The binder covers a surface made of helices and neighboring loops on an archaeal response regulatory domain-containing protein, a patch with both hydrophobic and charged side chains. The binder is a 67-residue miniprotein with two helices.

Target sequence: MTDEKKTILVVDDEPDIVALTSKFLKLGDFNTITCSNGKEALKIIEERHDEIALILLDIMMPGKSGWEILEEIKSNEEYNDIYVILFTVKSFNEDIQKGKKLGADGYLTKPFSGKDLLKYVEKVLGEK

Starting binder: SSEPPKRFRADVERVITKWQADLRDALREGASRARIDRIQRILAQSYVFLGTLNIQLAPMAIEAALQ

Here is the predicted structure of the unmutated complex.
Amino acid sequence: MTDEKKTILVVDDEPDIVALTSKFLKLGDFNTITCSNGKEALKIIEERHDEIALILLDIMMPGKSGWEILEEIKSNEEYNDIYVILFTVKSFNEDIQKGKKLGADGYLTKPFSGKDLLKYVEKVLGEK
Amino acid sequence: SSEPPKRFRADVERVITKWQADLRDALREGASRARIDRIQRILAQSYVFLGTLNIQLAPMAIEAALQ
Repeated sequence: MTDEKKTILVVDDEPDIVALTSKFLKLGDFNTITCSNGKEALKIIEERHDEIALILLDIMMPGKSGWEILEEIKSNEEYNDIYVILFTVKSFNEDIQKGKKLGADGYLTKPFSGKDLLKYVEKVLGEK
Repeated sequence: SSEPPKRFRADVERVITKWQADLRDALREGASRARIDRIQRILAQSYVFLGTLNIQLAPMAIEAALQ
């Protein structure tokens, strides 16, 4: 079980951004699963959580917010091994502290470079 | 066909072109501030992705490091 690429779920309500983010991750030798809304994301996690090592989660999505999704992921013991990195807009430290209280494993401020995305994902996954 | 970085660069450029047109239309229509702000955020993210790919194309060492 040593050579398998890690799978990253990308959640962002803009399909073009999801597609481009997925392509950068594939250049970094990751598999990706993509979706564009929170309800779809939770369904994918419920059905495929064993495949997912990390979730990139946009907190700015309309409807079911990224905060609600983060809380549902982190409150479920079945998902304990999944890392969650939040996409944030430049904002006050309050958003970072809120994510920390809810158990987020990292944060990327939009706009982020493809290089920083890969470097940070690799850093988070290297923590086990 | 093209190399993966060149095809990906074309995809980023296509997204930028699409959303630049959407911005022009939104401004012409007098669209809401929220819609214009959203389009501008999509463009800002796409421009930063394009910048990453331009750096990667110039030096081959960066392309190797991304693998």

All structures here are modelled, and every effect reflects a computed assessment of the interface rather than a measurement. Each mutant is built on and compared with the parent, the best design up to that point.

What is the effect of D11S/W19H/Q45A/L53M?

Prediction: The combination is strongly deleterious. In the parent, binder D11 forms a salt bridge with target K23, W19 hydrogen-bonds to target D16, Q45 hydrogen-bonds to the backbone of target F112, and L53 rests against target F24. The model cannot place the mutant reliably, so its contacts are unknown. Disturbing several polar anchors at once may be responsible, but no single change can be blamed.

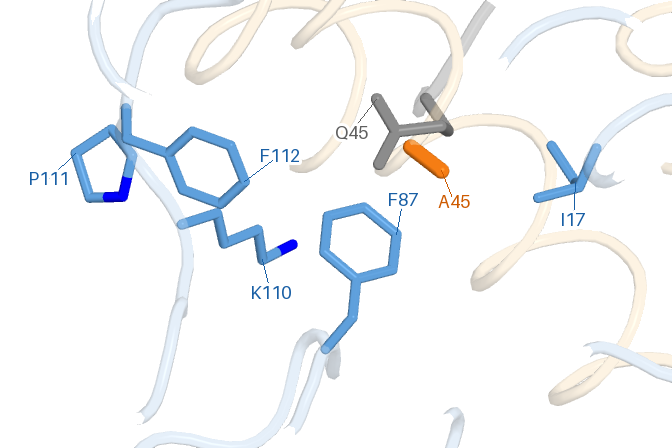
Q45A is shown near target I17, P111 and F112, with the old side chain in gray, the new one in orange and target residues in blue. These views use one predicted model apiece and draw its polar contacts as dashes; some don't hold up in repeat predictions, and the text doesn't count them.

How does V15K fare?

Prediction: This change is computed to be highly unfavorable. Like valine, the lysine in helix 1 lies against target D16 and L20, and it adds a salt bridge to D16. However, binder K18 loses its own bridge to D16, and binder W19 and I42 lose contact with target E14 and I17, respectively. The new charge seems to displace an existing pair and unsettle nearby packing.

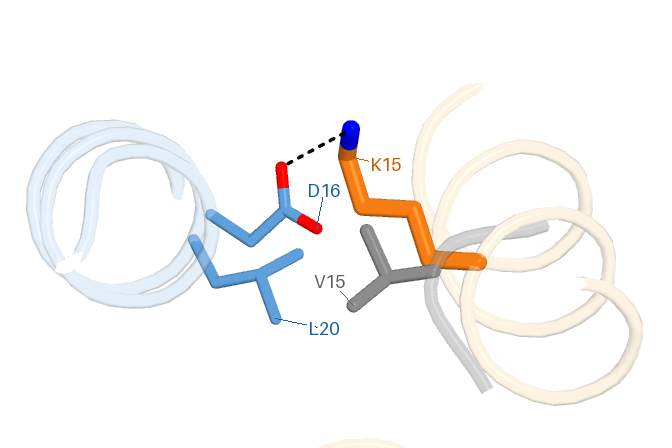
V15K is shown with target D16 and L20.

What happens with F49W?

Prediction: Tryptophan is predicted to be deleterious. Binder F49, in helix 2, sits among target L20, T21, F24, F112 and G114. The new ring keeps only T21 and F112, and binder L53 comes away from target F24. The larger ring probably cannot settle into this mostly hydrophobic site.

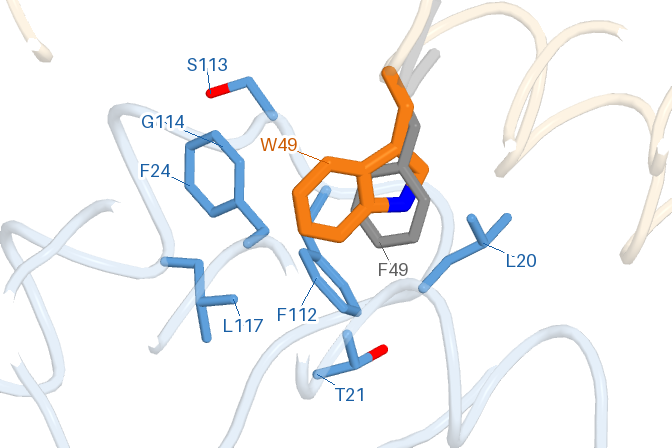
F49W is shown among target L20, T21, F24, F112 and G114.

How does I42F/A44G/V48I/L66R compare with the parent?

Prediction: It is computed to be very unfavorable. Binder position 42 still meets target E14 and I17, position 48 still meets target P111 and S113, position 44 only grazes P111, and position 66 remains off the interface. Elsewhere, binder W19 loses its hydrogen bond to target D16. That loss may contribute, as may glycine's tendency to weaken a helix, but the contacts explain little of so large a drop.

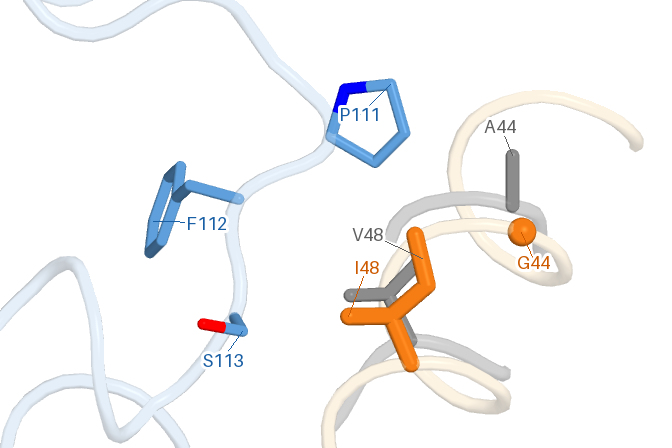
V48I and A44G are shown beside target P111, F112 and S113.

What does F8D do?

Prediction: The change is unfavorable. In helix 1, binder F8 covers target L20, K23, F24 and L27. Aspartate exchanges all that packing for a salt bridge with K23, which apparently does not make up for uncovering the hydrophobic patch.

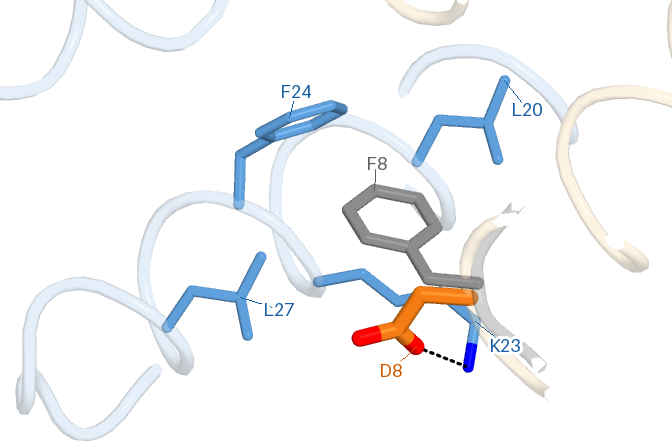
F8D is shown with target L20, K23, F24 and L27.

What follows from F8Y/V12F/Q45L/F49G?

Prediction: A strongly deleterious effect is predicted, and the mutant has no dependable modelled position on the target. Glycine removes the ring at binder position 49, while leucine cannot make Q45's hydrogen bond to the target backbone. Larger side chains also replace binder F8 and V12, which both touch target L20 in the parent. Any of these could contribute.

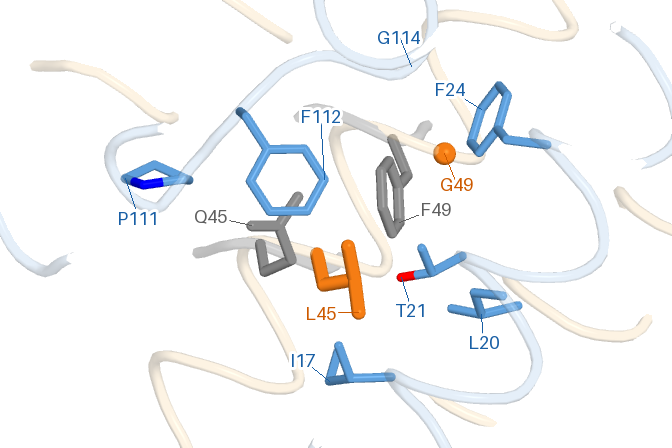
Q45L and F49G are laid onto the parent's pose, near target I17, L20, F24 and F112.

What is the outcome of V12W?

Prediction: The model finds it highly unfavorable. Valine in helix 1 touches target L20, and tryptophan reaches both L20 and F24. Binder F8 loses those same partners, although binder T52 gains contact with target K115. The bulky ring appears to crowd out its neighbor.

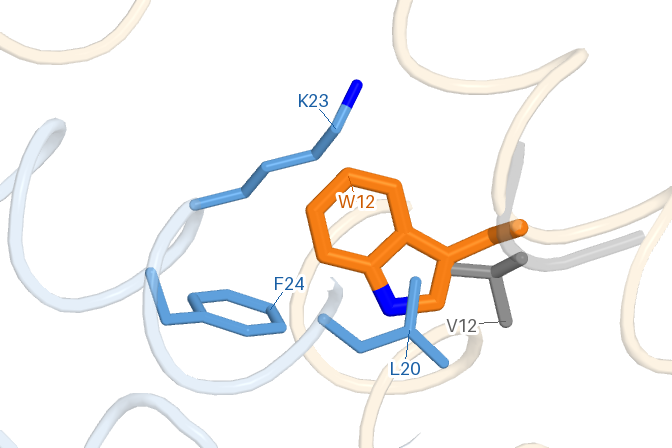
V12W is shown with target L20, K23 and F24.

How does F8P/R38Q/L66K/Q67H perform?

Prediction: Together these changes are deleterious. Proline at binder position 8 retains only target L27 and may also distort helix 1. In helix 2, glutamine gives up the salt bridges from binder R38 to target D13 and E14. Binder positions 66 and 67 make no lasting contact before or after, so the lost packing and charge pairing are the likelier causes.

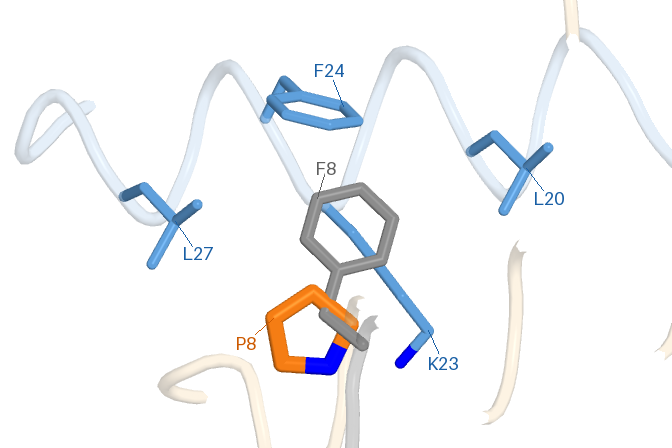
F8P is shown with target L20, K23, F24 and L27.

What about F49Y/L53K/L66I/Q67S?

Prediction: This mutant is computed to be unfavorable. Tyrosine at binder position 49 adds a hydrogen bond to target T21 but leaves target F24, as does lysine at position 53. Binder T52 also loses F24, along with its packing and backbone hydrogen bond at target G114, and binder R14 comes near the like-charged target K23. Positions 66 and 67 stay clear of the target. The new hydrogen bond probably cannot offset the loosening around F24, though the changes are not tested separately.

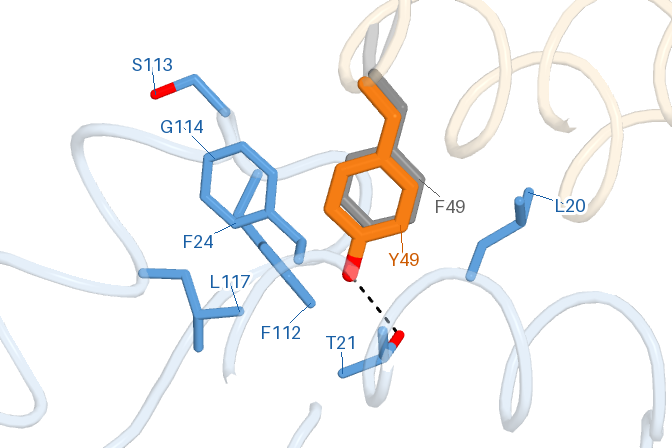
F49Y is shown among target L20, T21, F24, F112 and G114.

What effect does D22R have?

Prediction: It is predicted to be beneficial, and this mutant becomes the parent. Neither aspartate nor arginine at this helix 1 position makes a steady contact with the target, so contacts do not explain the gain. One possibility is that a positive charge is better suited to the region of the binder facing target D13, E14 and D16.

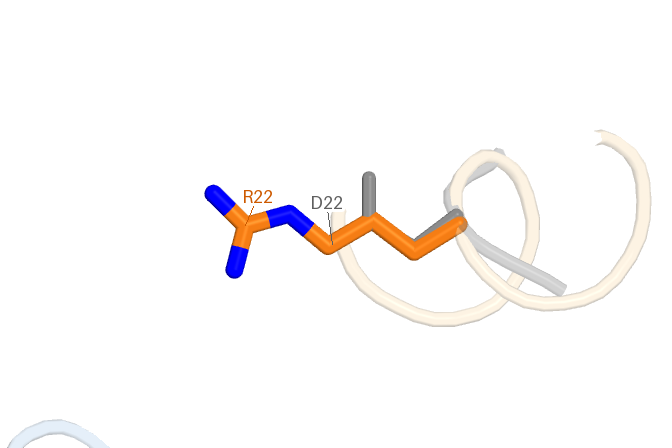
D22R is shown with no target residue close enough to be drawn.

How does F8L/Q20R/I55V/P59I turn out?

Prediction: The set is computed to be favorable, and all four changes join D22R in the parent. Leucine at binder position 8 gives up target L20 but still covers K23, F24 and L27, preserving hydrophobic packing that aspartate and proline lost. Binder positions 20, 55 and 59 are off the interface in both designs. Replacing proline might steady helix 2, but the gain cannot be assigned to any one change.

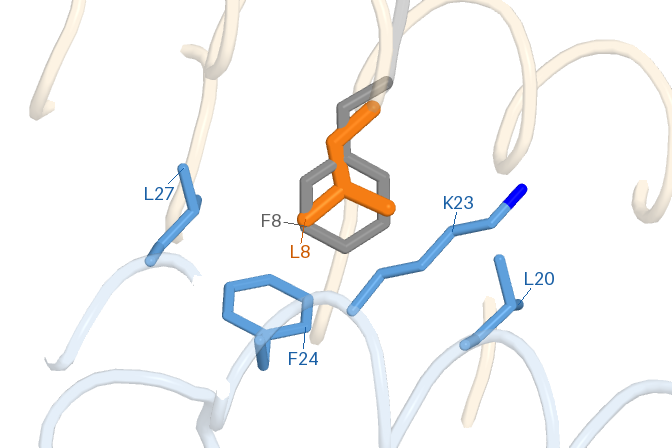
F8L is shown with target L20, K23, F24 and L27.

What results from L8A/W19E/R38A/I42V?

Prediction: The effect is strongly deleterious. Alanine at binder position 8 merely brushes target L27. Glutamate replaces W19's packing on target E14 and hydrogen bond to target D16 with a negative charge close to D16. R38A removes the salt bridges to target D13 and E14. Valine at position 42 keeps E14 and also touches target I17, but this is probably small compensation.

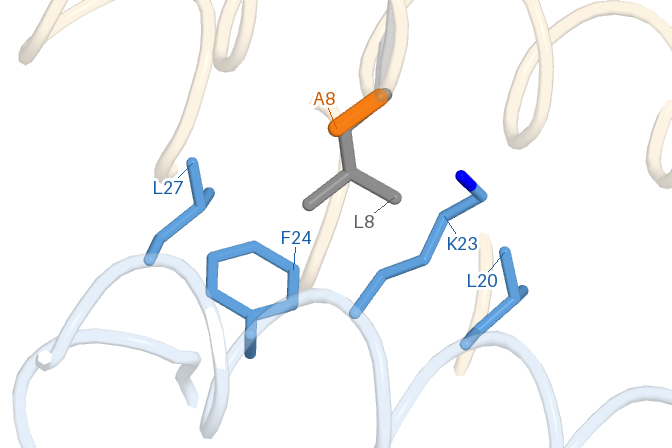
L8A is shown with target L20, K23, F24 and L27.

What does P5L do?

Prediction: The change is essentially neutral, and the parent is kept. Near the start of helix 1, proline and leucine both only skim target L27, which suggests that this position lies at the margin of the interface.

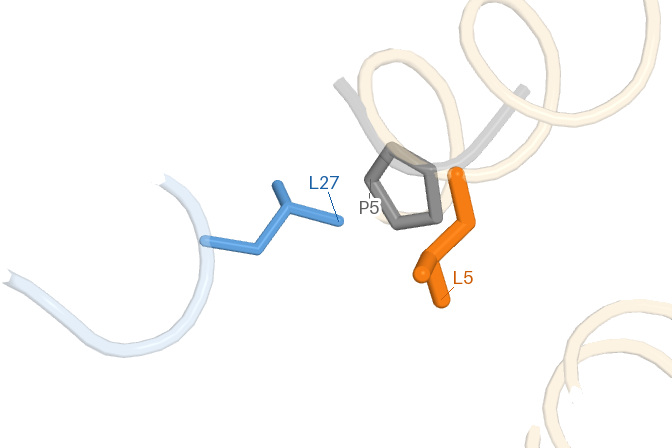
P5L is shown near target L27.

How does P4L fare?

Prediction: A neutral effect is predicted, so this change is not carried forward. Leucine rests against target L27, which binder P4 only grazes. Extra contact at this edge seems to be worth little.

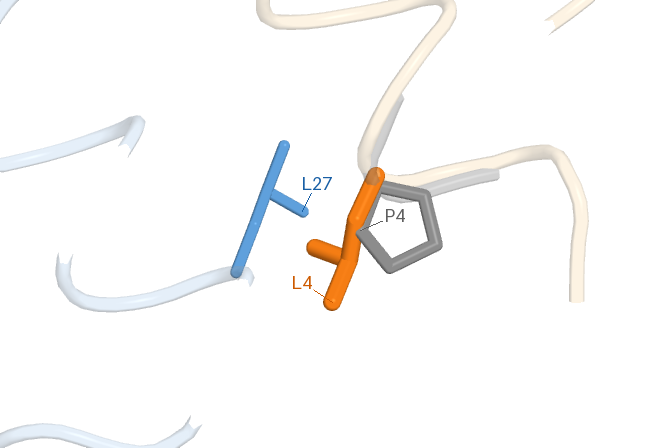
P4L is shown near target L27.

What is the consequence of L53F?

Prediction: Phenylalanine is computed to be unfavorable. Like leucine, it lies against target F24 from helix 2. Binder V12 gains contact with F24, and binder V48 with target F112. The contacts do not account for the decline, and more of them need not mean a better fit.

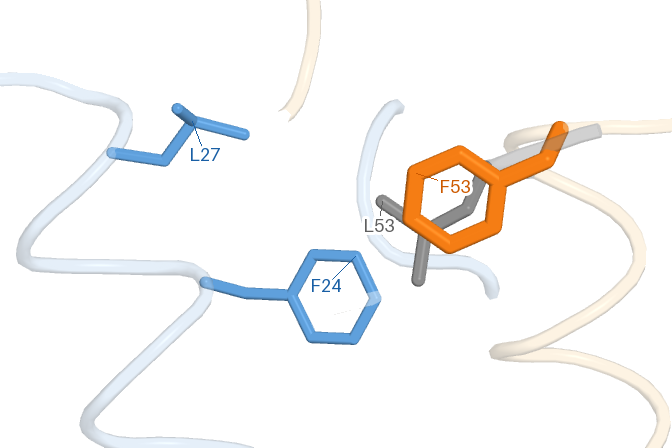
L53F is shown with target F24 and L27.

What happens with L8Q/V15L/R41Y/A44T?

Prediction: The combination is predicted to be highly deleterious. Binder R41 only grazes target V89, whereas tyrosine reaches target I17, F87, K110 and F112, and the binder shifts on the target. Glutamine at position 8 scarcely meets target K23, leucine at 15 keeps target D16 but loses L20, and threonine at 44 makes no steady contact. Binder V12 also leaves target L20, Q45 leaves target I17, and R38 trades target E14 for D12. The new packing seems to come at the expense of the established interface.

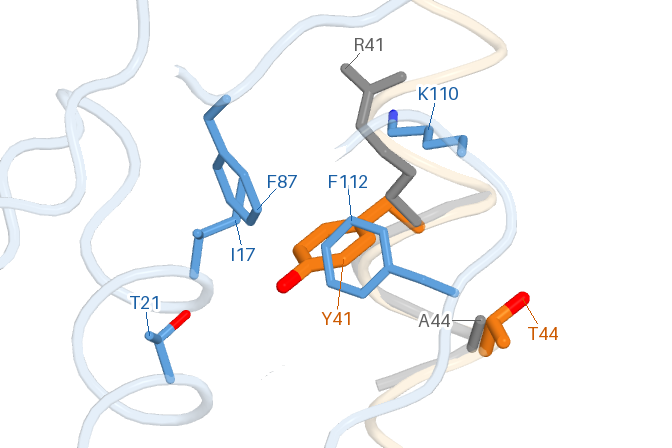
R41Y and A44T are shown near target I17, F87, K110 and F112, with the parent laid onto the new pose.

The best design overall is the starting binder with F8L/Q20R/D22R/I55V/P59I. It is computed to be much more favorable than the start, and its interface is modelled with confidence.

Final binder: SSEPPKRLRADVERVITKWRARLRDALREGASRARIDRIQRILAQSYVFLGTLNVQLAIMAIEAALQ

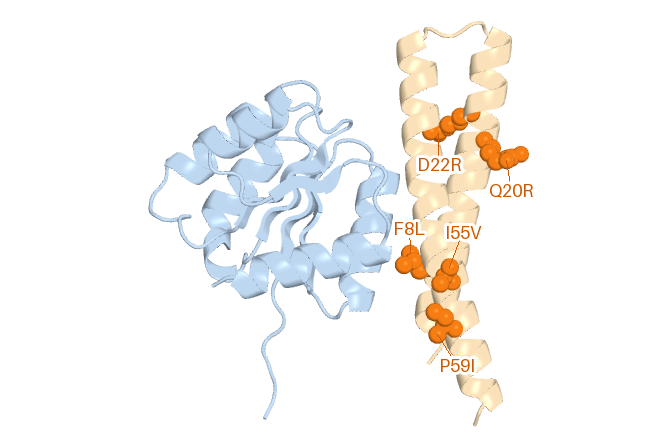
The final complex is shown with the target in pale blue, the binder in pale orange and side chains that differ from the start as orange spheres.

The predictions favor well-fitted hydrophobic cover over target L20, F24 and L27. The binder supplies it with leucine or phenylalanine at position 8, small valines at 12 and 15, phenylalanine at 49 and leucine at 53. Along the target's P111 to G114 stretch, the favored design packs V48 against the surface and uses Q45 and T52 to hydrogen-bond to the backbone. It meets the acidic target residues D13, E14 and D16 with the positive charges of binder R38 and K18 and the hydrogen bond of W19, while binder D11 pairs with target K23. Several of these polar roles are inferred only from the structure or from combined changes.

Away from the interface, the predictions favor arginine over aspartate at binder position 22. They disfavor larger rings at 12, 49 and 53, aspartate at 8 and lysine at 15, and more tentatively an acid at 19. Above all, they argue against adding a contact that displaces one the binder already makes.